Student: What surface does this nanobody cover on its target, the Vibrio zonular occludens toxin (Zot)?

Target: MINKGSLTFFYGKTGTGNCAFLKKIASEKAAVLLSEHEWLSTLYPGLVISHDDYLAYSSRLKPRIKSYTQHILSIGTNVVMDFPAQTRQQRRWFLDLVTEIKAKHELILISDHHVIHQPEACFGADFGVSEVPDVSEGLVIRTC

Starting nanobody: EVQLVESGGGLVQAGGSLRLSCVASGIDISRASLAWYRQPPGNERDWVATISRDSTYYADSVKGRFTVSRDNAKNTLYLQMNSLEPEDTATYYCWDGWRRIWGQGTLVTVSS

Modelled complex:
Amino acid sequence: MINKGSLTFFYGKTGTGNCAFLKKIASEKAAVLLSEHEWLSTLYPGLVISHDDYLAYSSRLKPRIKSYTQHILSIGTNVVMDFPAQTRQQRRWFLDLVTEIKAKHELILISDHHVIHQPEACFGADFGVSEVPDVSEGLVIRTC
Amino acid sequence: EVQLVESGGGLVQAGGSLRLSCVASGIDISRASLAWYRQPPGNERDWVATISRDSTYYADSVKGRFTVSRDNAKNTLYLQMNSLEPEDTATYYCWDGWRRIWGQGTLVTVSS
Repeated sequence: MINKGSLTFFYGKTGTGNCAFLKKIASEKAAVLLSEHEWLSTLYPGLVISHDDYLAYSSRLKPRIKSYTQHILSIGTNVVMDFPAQTRQQRRWFLDLVTEIKAKHELILISDHHVIHQPEACFGADFGVSEVPDVSEGLVIRTC
Repeated sequence: EVQLVESGGGLVQAGGSLRLSCVASGIDISRASLAWYRQPPGNERDWVATISRDSTYYADSVKGRFTVSRDNAKNTLYLQMNSLEPEDTATYYCWDGWRRIWGQGTLVTVSS
């Protein structure tokens, strides 16, 4: 019987984190790294301009990626997802993904920074709505 | 290449007004969703206001005092700040959430 892989995703204040950190975590976990920004930019070049564009194209992508991620996890491979987790609804999508196949998950809280680094496009889209993760959500949380 | 450049910050007395500008290059601001954030000295960066198409959204602490708008011909986002209070003192930043790009910021100091 193959143990399922674990899903890792991230929460942080707007502008925290960077591509190097994300890639480091994926390397440490020997995980497949999935980036929403890479997928949407490749599939819809130049078409995501507004929040409404993002929502429209993300809603087309997420069901396919959910199924694909569930298959990867089911064969014992870890996945790190660079997809938005700023709101309870966004985090619920991740929880549904892992719960349906009884896989483990981890939400990494990105440390607070008072100094803003130039952001990179490899963290999930962030339109300013943020809800601090709460223990009532059933999340397995790790602070970095 | 997308860039956001803020300007218009300065020193203003409590009760005064100030208008900040964020000039965008490399994106069409008429369709973009952009936001203003502020970072008070020694504190975290806080959301202030968002404009998305014709809709505007504000943090409770600034409602009725601040207005976000844009000028499509100049590709510029504005933040009109009225009835300023000392707690509005901060560096103000423009933010593009899809591209995850900040401007370099403009300092607003409100003296009592």

Tutor: Mostly loops, around target K13–T16, V48–S50 and H114–G128, with helical residues such as H37 and Y54 alongside. Numbering is sequential along each chain, without an antibody scheme. All structures and outcomes here are computed, so statements about binding are predictions, not measurements.

Student: What does the first trial, R100N in the binder's CDR3, do?

Tutor: Predicted binding is much weaker. R100 lies against target F123 and hydrogen-bonds to the G124 backbone; with asparagine, no reliable pose emerges. The shorter side chain probably cannot do both jobs.

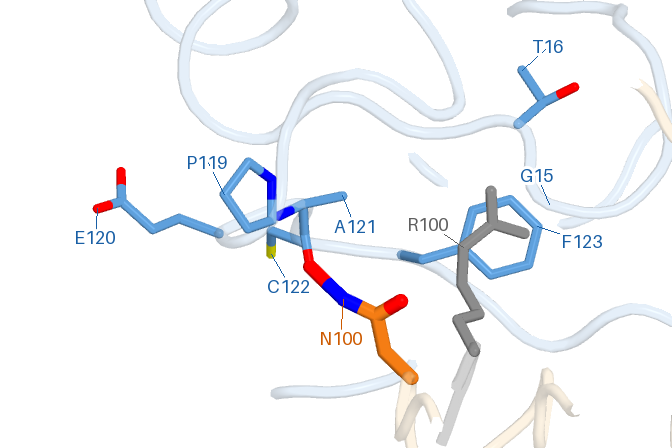
R100N near target P119 and F123, with the old side chain gray, the new one orange and target residues blue. Only one of the repeated predictions is pictured each time, with dashes for its possible hydrogen bonds; the description keeps to bonds found in a majority of the models.

Student: And R99I with I101F, also in CDR3?

Tutor: The modelled interface deteriorates, and the pose is uncertain. R99 hydrogen-bonds to the target's V48 backbone, which isoleucine's side chain cannot do, while I101 only grazes target P119. Either mutation could be responsible.

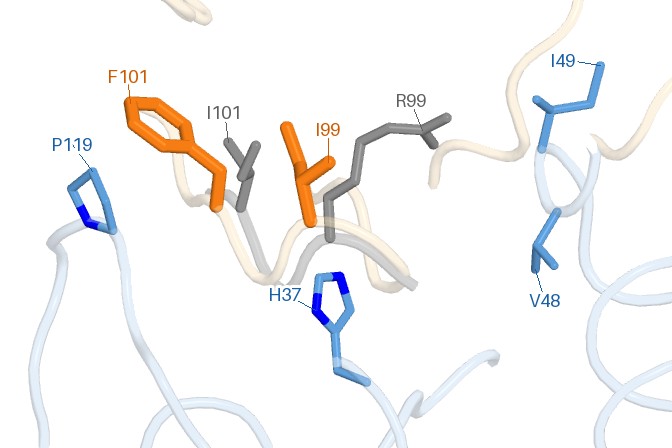
R99I and I101F near target V48, I49 and P119.

Student: What about Y57S in CDR2?

Tutor: Predicted binding is stronger, making this the working design. Neither tyrosine nor serine touches the target consistently, so contacts do not explain the gain.

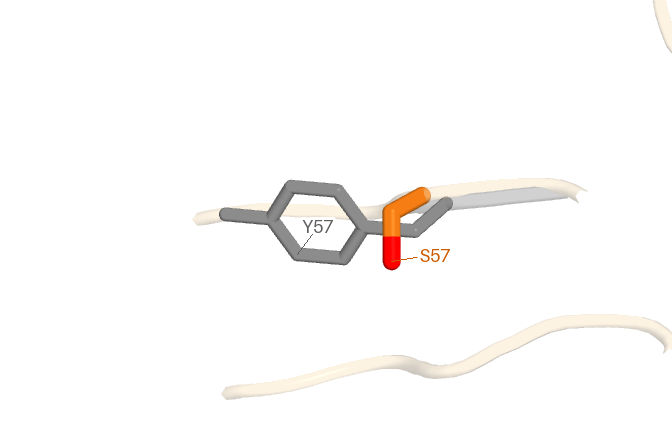
Y57S, with no target residue close enough to draw.

Student: How does A32T in CDR1 fare?

Tutor: It weakens predicted binding and is dropped. Alanine and threonine both just brush target I49, leaving the cause unclear.

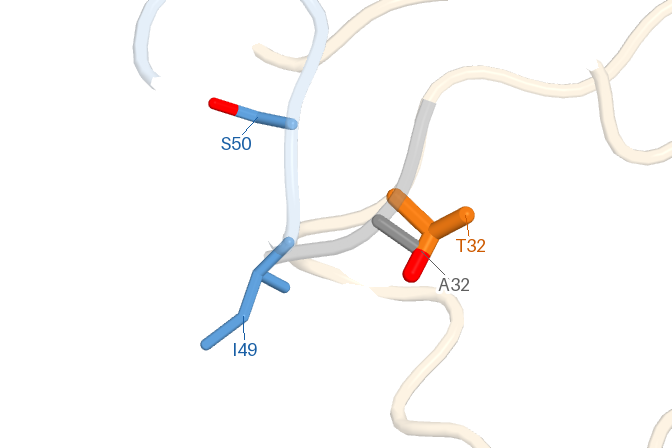
A32T beside target I49 and S50.

Student: Suppose S33Y in CDR1 comes with R99W?

Tutor: The modelled interface deteriorates sharply, with no dependable placement. S33 nestles against target S50, H51 and F127 and hydrogen-bonds to the H51 backbone; R99 by now has only glancing contacts. Tyrosine may crowd serine's niche, though the tryptophan could also matter.

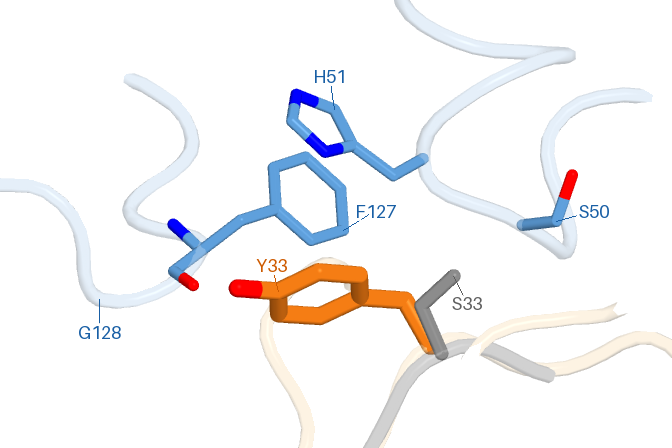
S33Y, overlaid on the earlier pose, near target S50, H51 and F127.

Student: And I29V with S33T, both in CDR1?

Tutor: The modelled interface improves, and both join the working design. T33 keeps serine's packing and hydrogen bond, consistent with retaining a hydroxyl while adding just a methyl. Position 29 has no lasting contact either way, and binder W98 loses a backbone hydrogen bond to target H37. The contacts reveal no clear source for the gain.

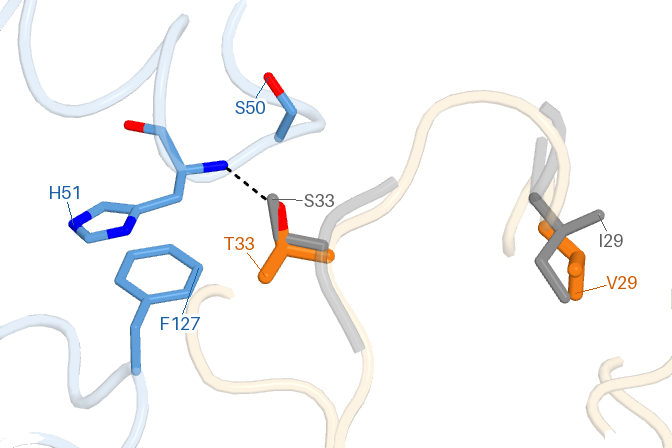
S33T and I29V, with target S50, H51 and F127.

Student: What happens when R100N is paired with I101Q?

Tutor: Predicted binding falls steeply, and the model finds no convincing pose. In the working design, R100 hydrogen-bonds to the backbones of target T16 and G124 and rests on F123, whereas I101 merely skims Q118. R100N is damaging alone, so it may suffice here.

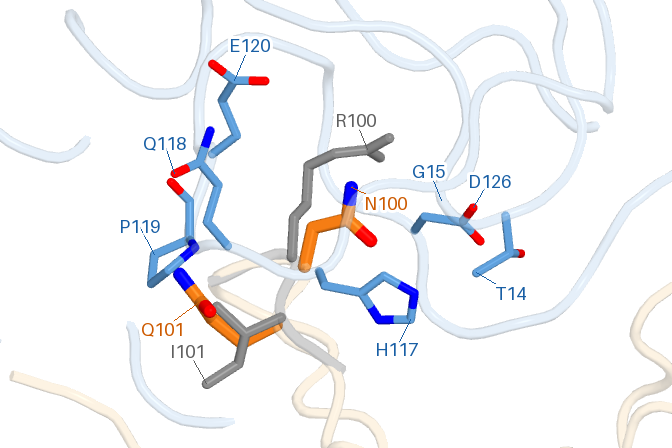
R100N and I101Q, overlaid on the earlier pose, near target G15, Q118 and P119.

Student: How about R53K in CDR2, with R99F and I101L?

Tutor: Predicted binding is stronger, and all three carry forward. L101 packs against target Q118 and P119, so leucine's shape may fit that loop better than isoleucine's. Position 53 makes no persistent contact before or after, and position 99 remains peripheral. Binder W98 regains its bond to target H37 and trades F127 packing for S41. No mutation can take sole credit.

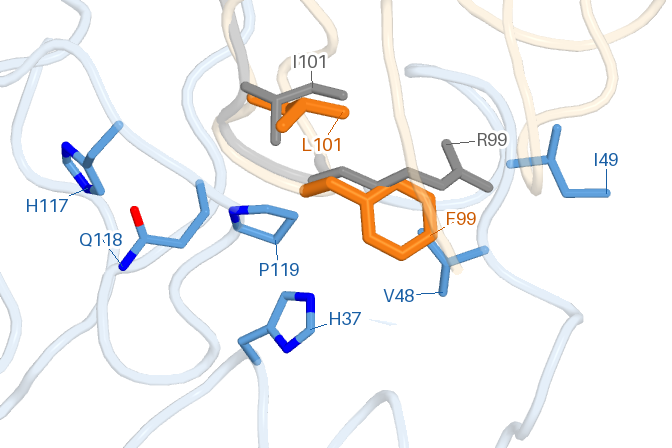
R99F and I101L near target V48, Q118 and P119.

Student: What do W98M and F99E in CDR3 do?

Tutor: The modelled interface deteriorates greatly, and the pose shifts. W98 spans target H37, L40, S41, V48 and Y54. Methionine keeps the H37 backbone bond but packs toward I49, S50 and F127, leaving L40 and S41. E99 barely reaches H37. Binder R100 gains a salt bridge to target D82, but G97 loses its backbone bond to target D126. Losing the broad ring plausibly unseats the loop, though the added charge may contribute.

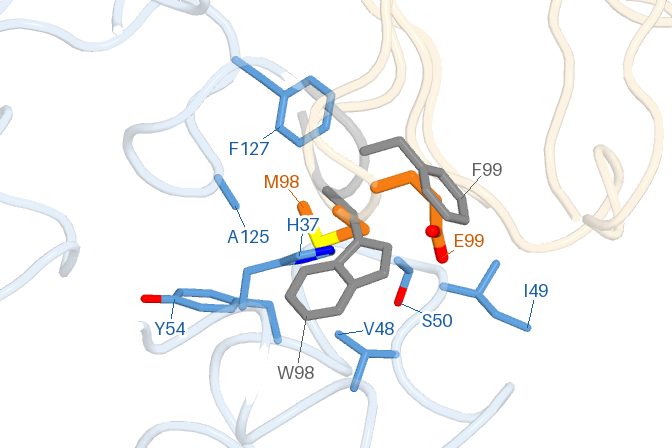
W98M and F99E near target H37, V48 and Y54.

Student: And W95P, R100H and L101F together in CDR3?

Tutor: Predicted binding is far weaker, with no trustworthy pose. W95 covers target T14, G15 and D126 and hydrogen-bonds to the D126 backbone; proline lacks both its large ring and its donor. Histidine is poorly suited to the salt bridge R100 now makes with D126, and phenylalanine alters the shape against Q118 and P119. Their effects cannot be separated.

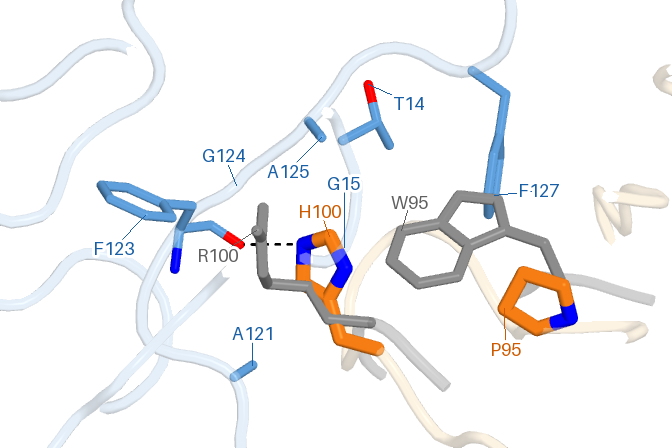
R100H and W95P near target T14, G15 and F123.

Student: What about D28I and T33K in CDR1, plus W98L?

Tutor: The modelled interface deteriorates badly, and placement becomes unreliable. D28 only brushes target I49, so the other two are likelier culprits: a long, charged lysine replaces the compact threonine beside target H51, and leucine offers less surface than tryptophan.

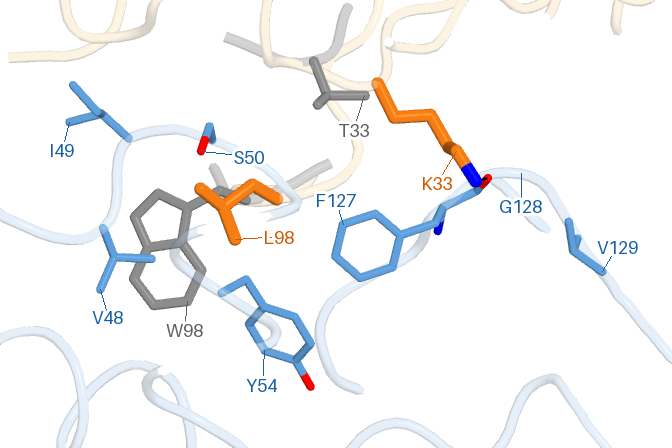
W98L and T33K near target V48, S50, Y54 and F127.

Student: How do G97D and F99W in CDR3 turn out?

Tutor: Much weaker predicted binding, without a settled pose. G97 hydrogen-bonds backbone to backbone with target D126, while F99 hardly touches P119 and E120. Aspartate could crowd that close approach and repel D126, although F99W is not tested alone.

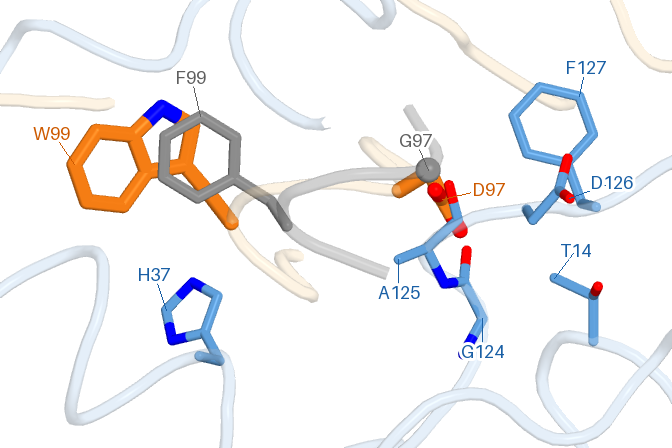
G97D and F99W near target H37, A125 and D126.

Student: And R31G in CDR1 with G97I?

Tutor: The modelled interface suffers heavily, and no pose is convincing. Glycine removes the side chain that R31 lays against target I49, and isoleucine adds branched bulk beside D126. Both could hurt.

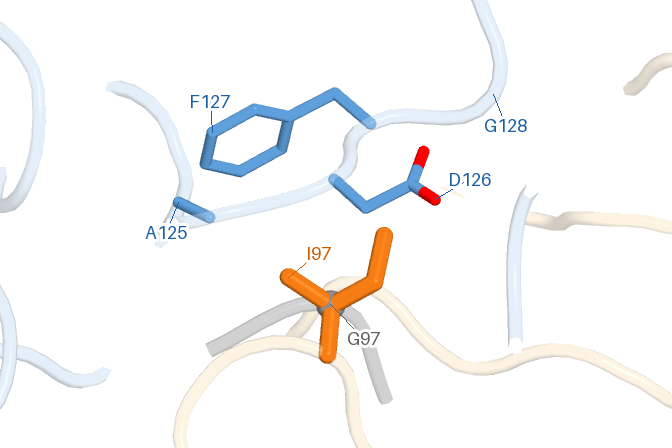
G97I near target A125, D126 and F127.

Student: What does G97N do alone?

Tutor: Predicted binding drops sharply, again with an uncertain pose. This isolates position 97, and asparagine is neutral, so repulsion from target D126 is not needed to explain a loss there. All three replacements fit the idea that this backbone contact needs glycine's smallness or flexibility.

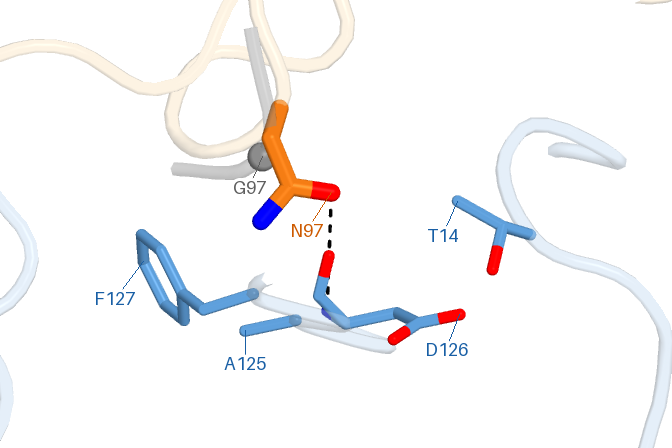
G97N near target T14, D126 and F127.

Student: What about R31Y?

Tutor: The modelled interface deteriorates markedly. Tyrosine still packs against target I49, but binder R100 loses its salt bridge to D126, and W98 exchanges S41 for F127. The cost may be indirect, or reflect losing a positive charge near target D53, the partner of R31 in the starting design.

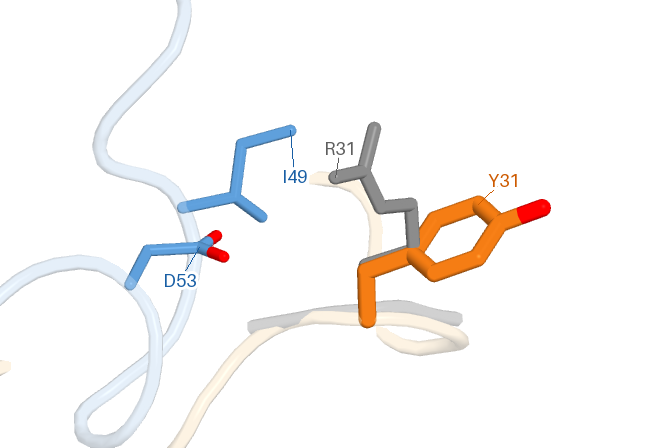
R31Y beside target I49 and D53.

Student: And W98Q?

Tutor: Predicted binding is far weaker, and the binder cannot be placed with confidence. Tryptophan fills the partly greasy patch formed by target H37, L40, S41, V48 and Y54. Smaller, polar glutamine probably covers it poorly, and this single mutation shows how much position 98 matters.

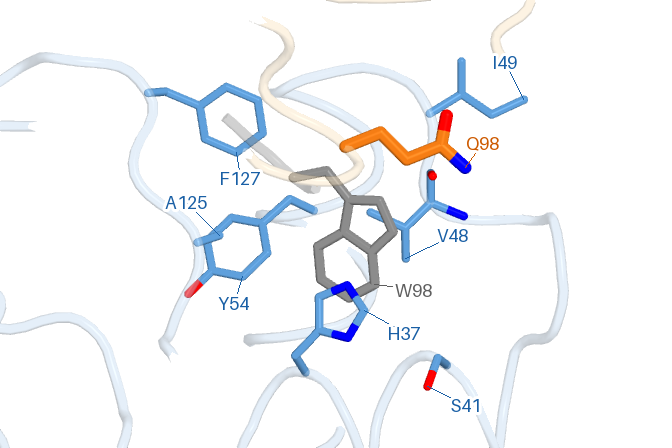
W98Q, overlaid on the earlier pose, near target H37, V48 and Y54.

Student: How do D28G, A32S and W98L fare together?

Tutor: The modelled interface deteriorates substantially, and the binder shifts. L98 keeps the backbone bond to target H37 but leaves L40 and S41 for I49, S50 and H51. G28 gains a backbone bond to I49, while S32 still only skims the surface. Binder R31 swaps I49 packing for a salt bridge to target D52, and T33 rearranges its hydrogen bonds. The new bonds do not compensate, and the resemblance to the W98M trial suggests that losing tryptophan contributes.

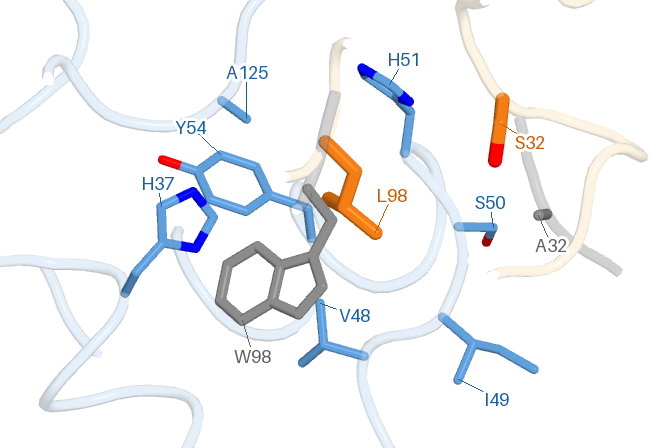
W98L and A32S near target H37, I49, S50 and Y54.

Student: Which design comes out best overall?

Tutor: The working design from the eighth trial, carrying I29V, S33T, R53K, Y57S, R99F and I101L. Its predicted binding is far stronger than at the start, and its modelled pose is confident.

Final nanobody: EVQLVESGGGLVQAGGSLRLSCVASGIDVSRATLAWYRQPPGNERDWVATISKDSTSYADSVKGRFTVSRDNAKNTLYLQMNSLEPEDTATYYCWDGWFRLWGQGTLVTVSS

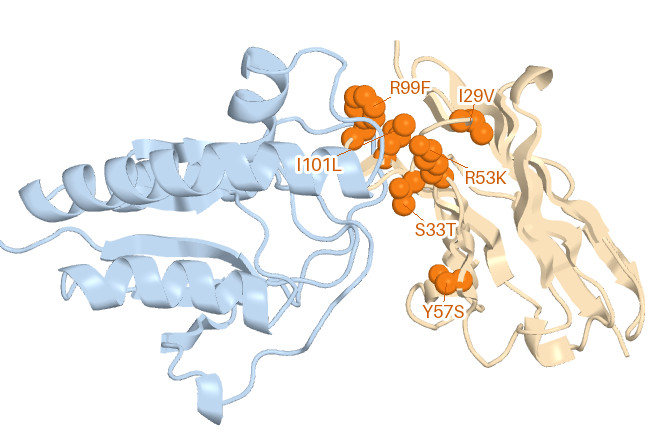
The final complex, with the target pale blue, the binder pale orange and changed side chains as orange spheres.

Student: So what does this target want from a binder?

Tutor: The predictions favor preserving the CDR3 core: tryptophan at 98 to cover the target's H37–Y54 patch, glycine at 97 to approach the D126 backbone, and arginine at 100 to reach T16, F123, G124 and D126. Single mutations support each. Binder W95, with framework Y37 and W102, covers the target's T14–G15 stretch, and binder E44 pairs with target K13, though none of these is tested alone.

Around that core, they favor arginine at binder position 31, alanine over threonine at 32, a small hydroxyl-bearing residue at 33 and, tentatively, leucine at 101 against target Q118 and P119. They disfavor any of the tested side chains at 97, smaller replacements at 98 or 100 and, less certainly, bulk at 33. The predicted gains come from leaving the core intact while making conservative or peripheral changes.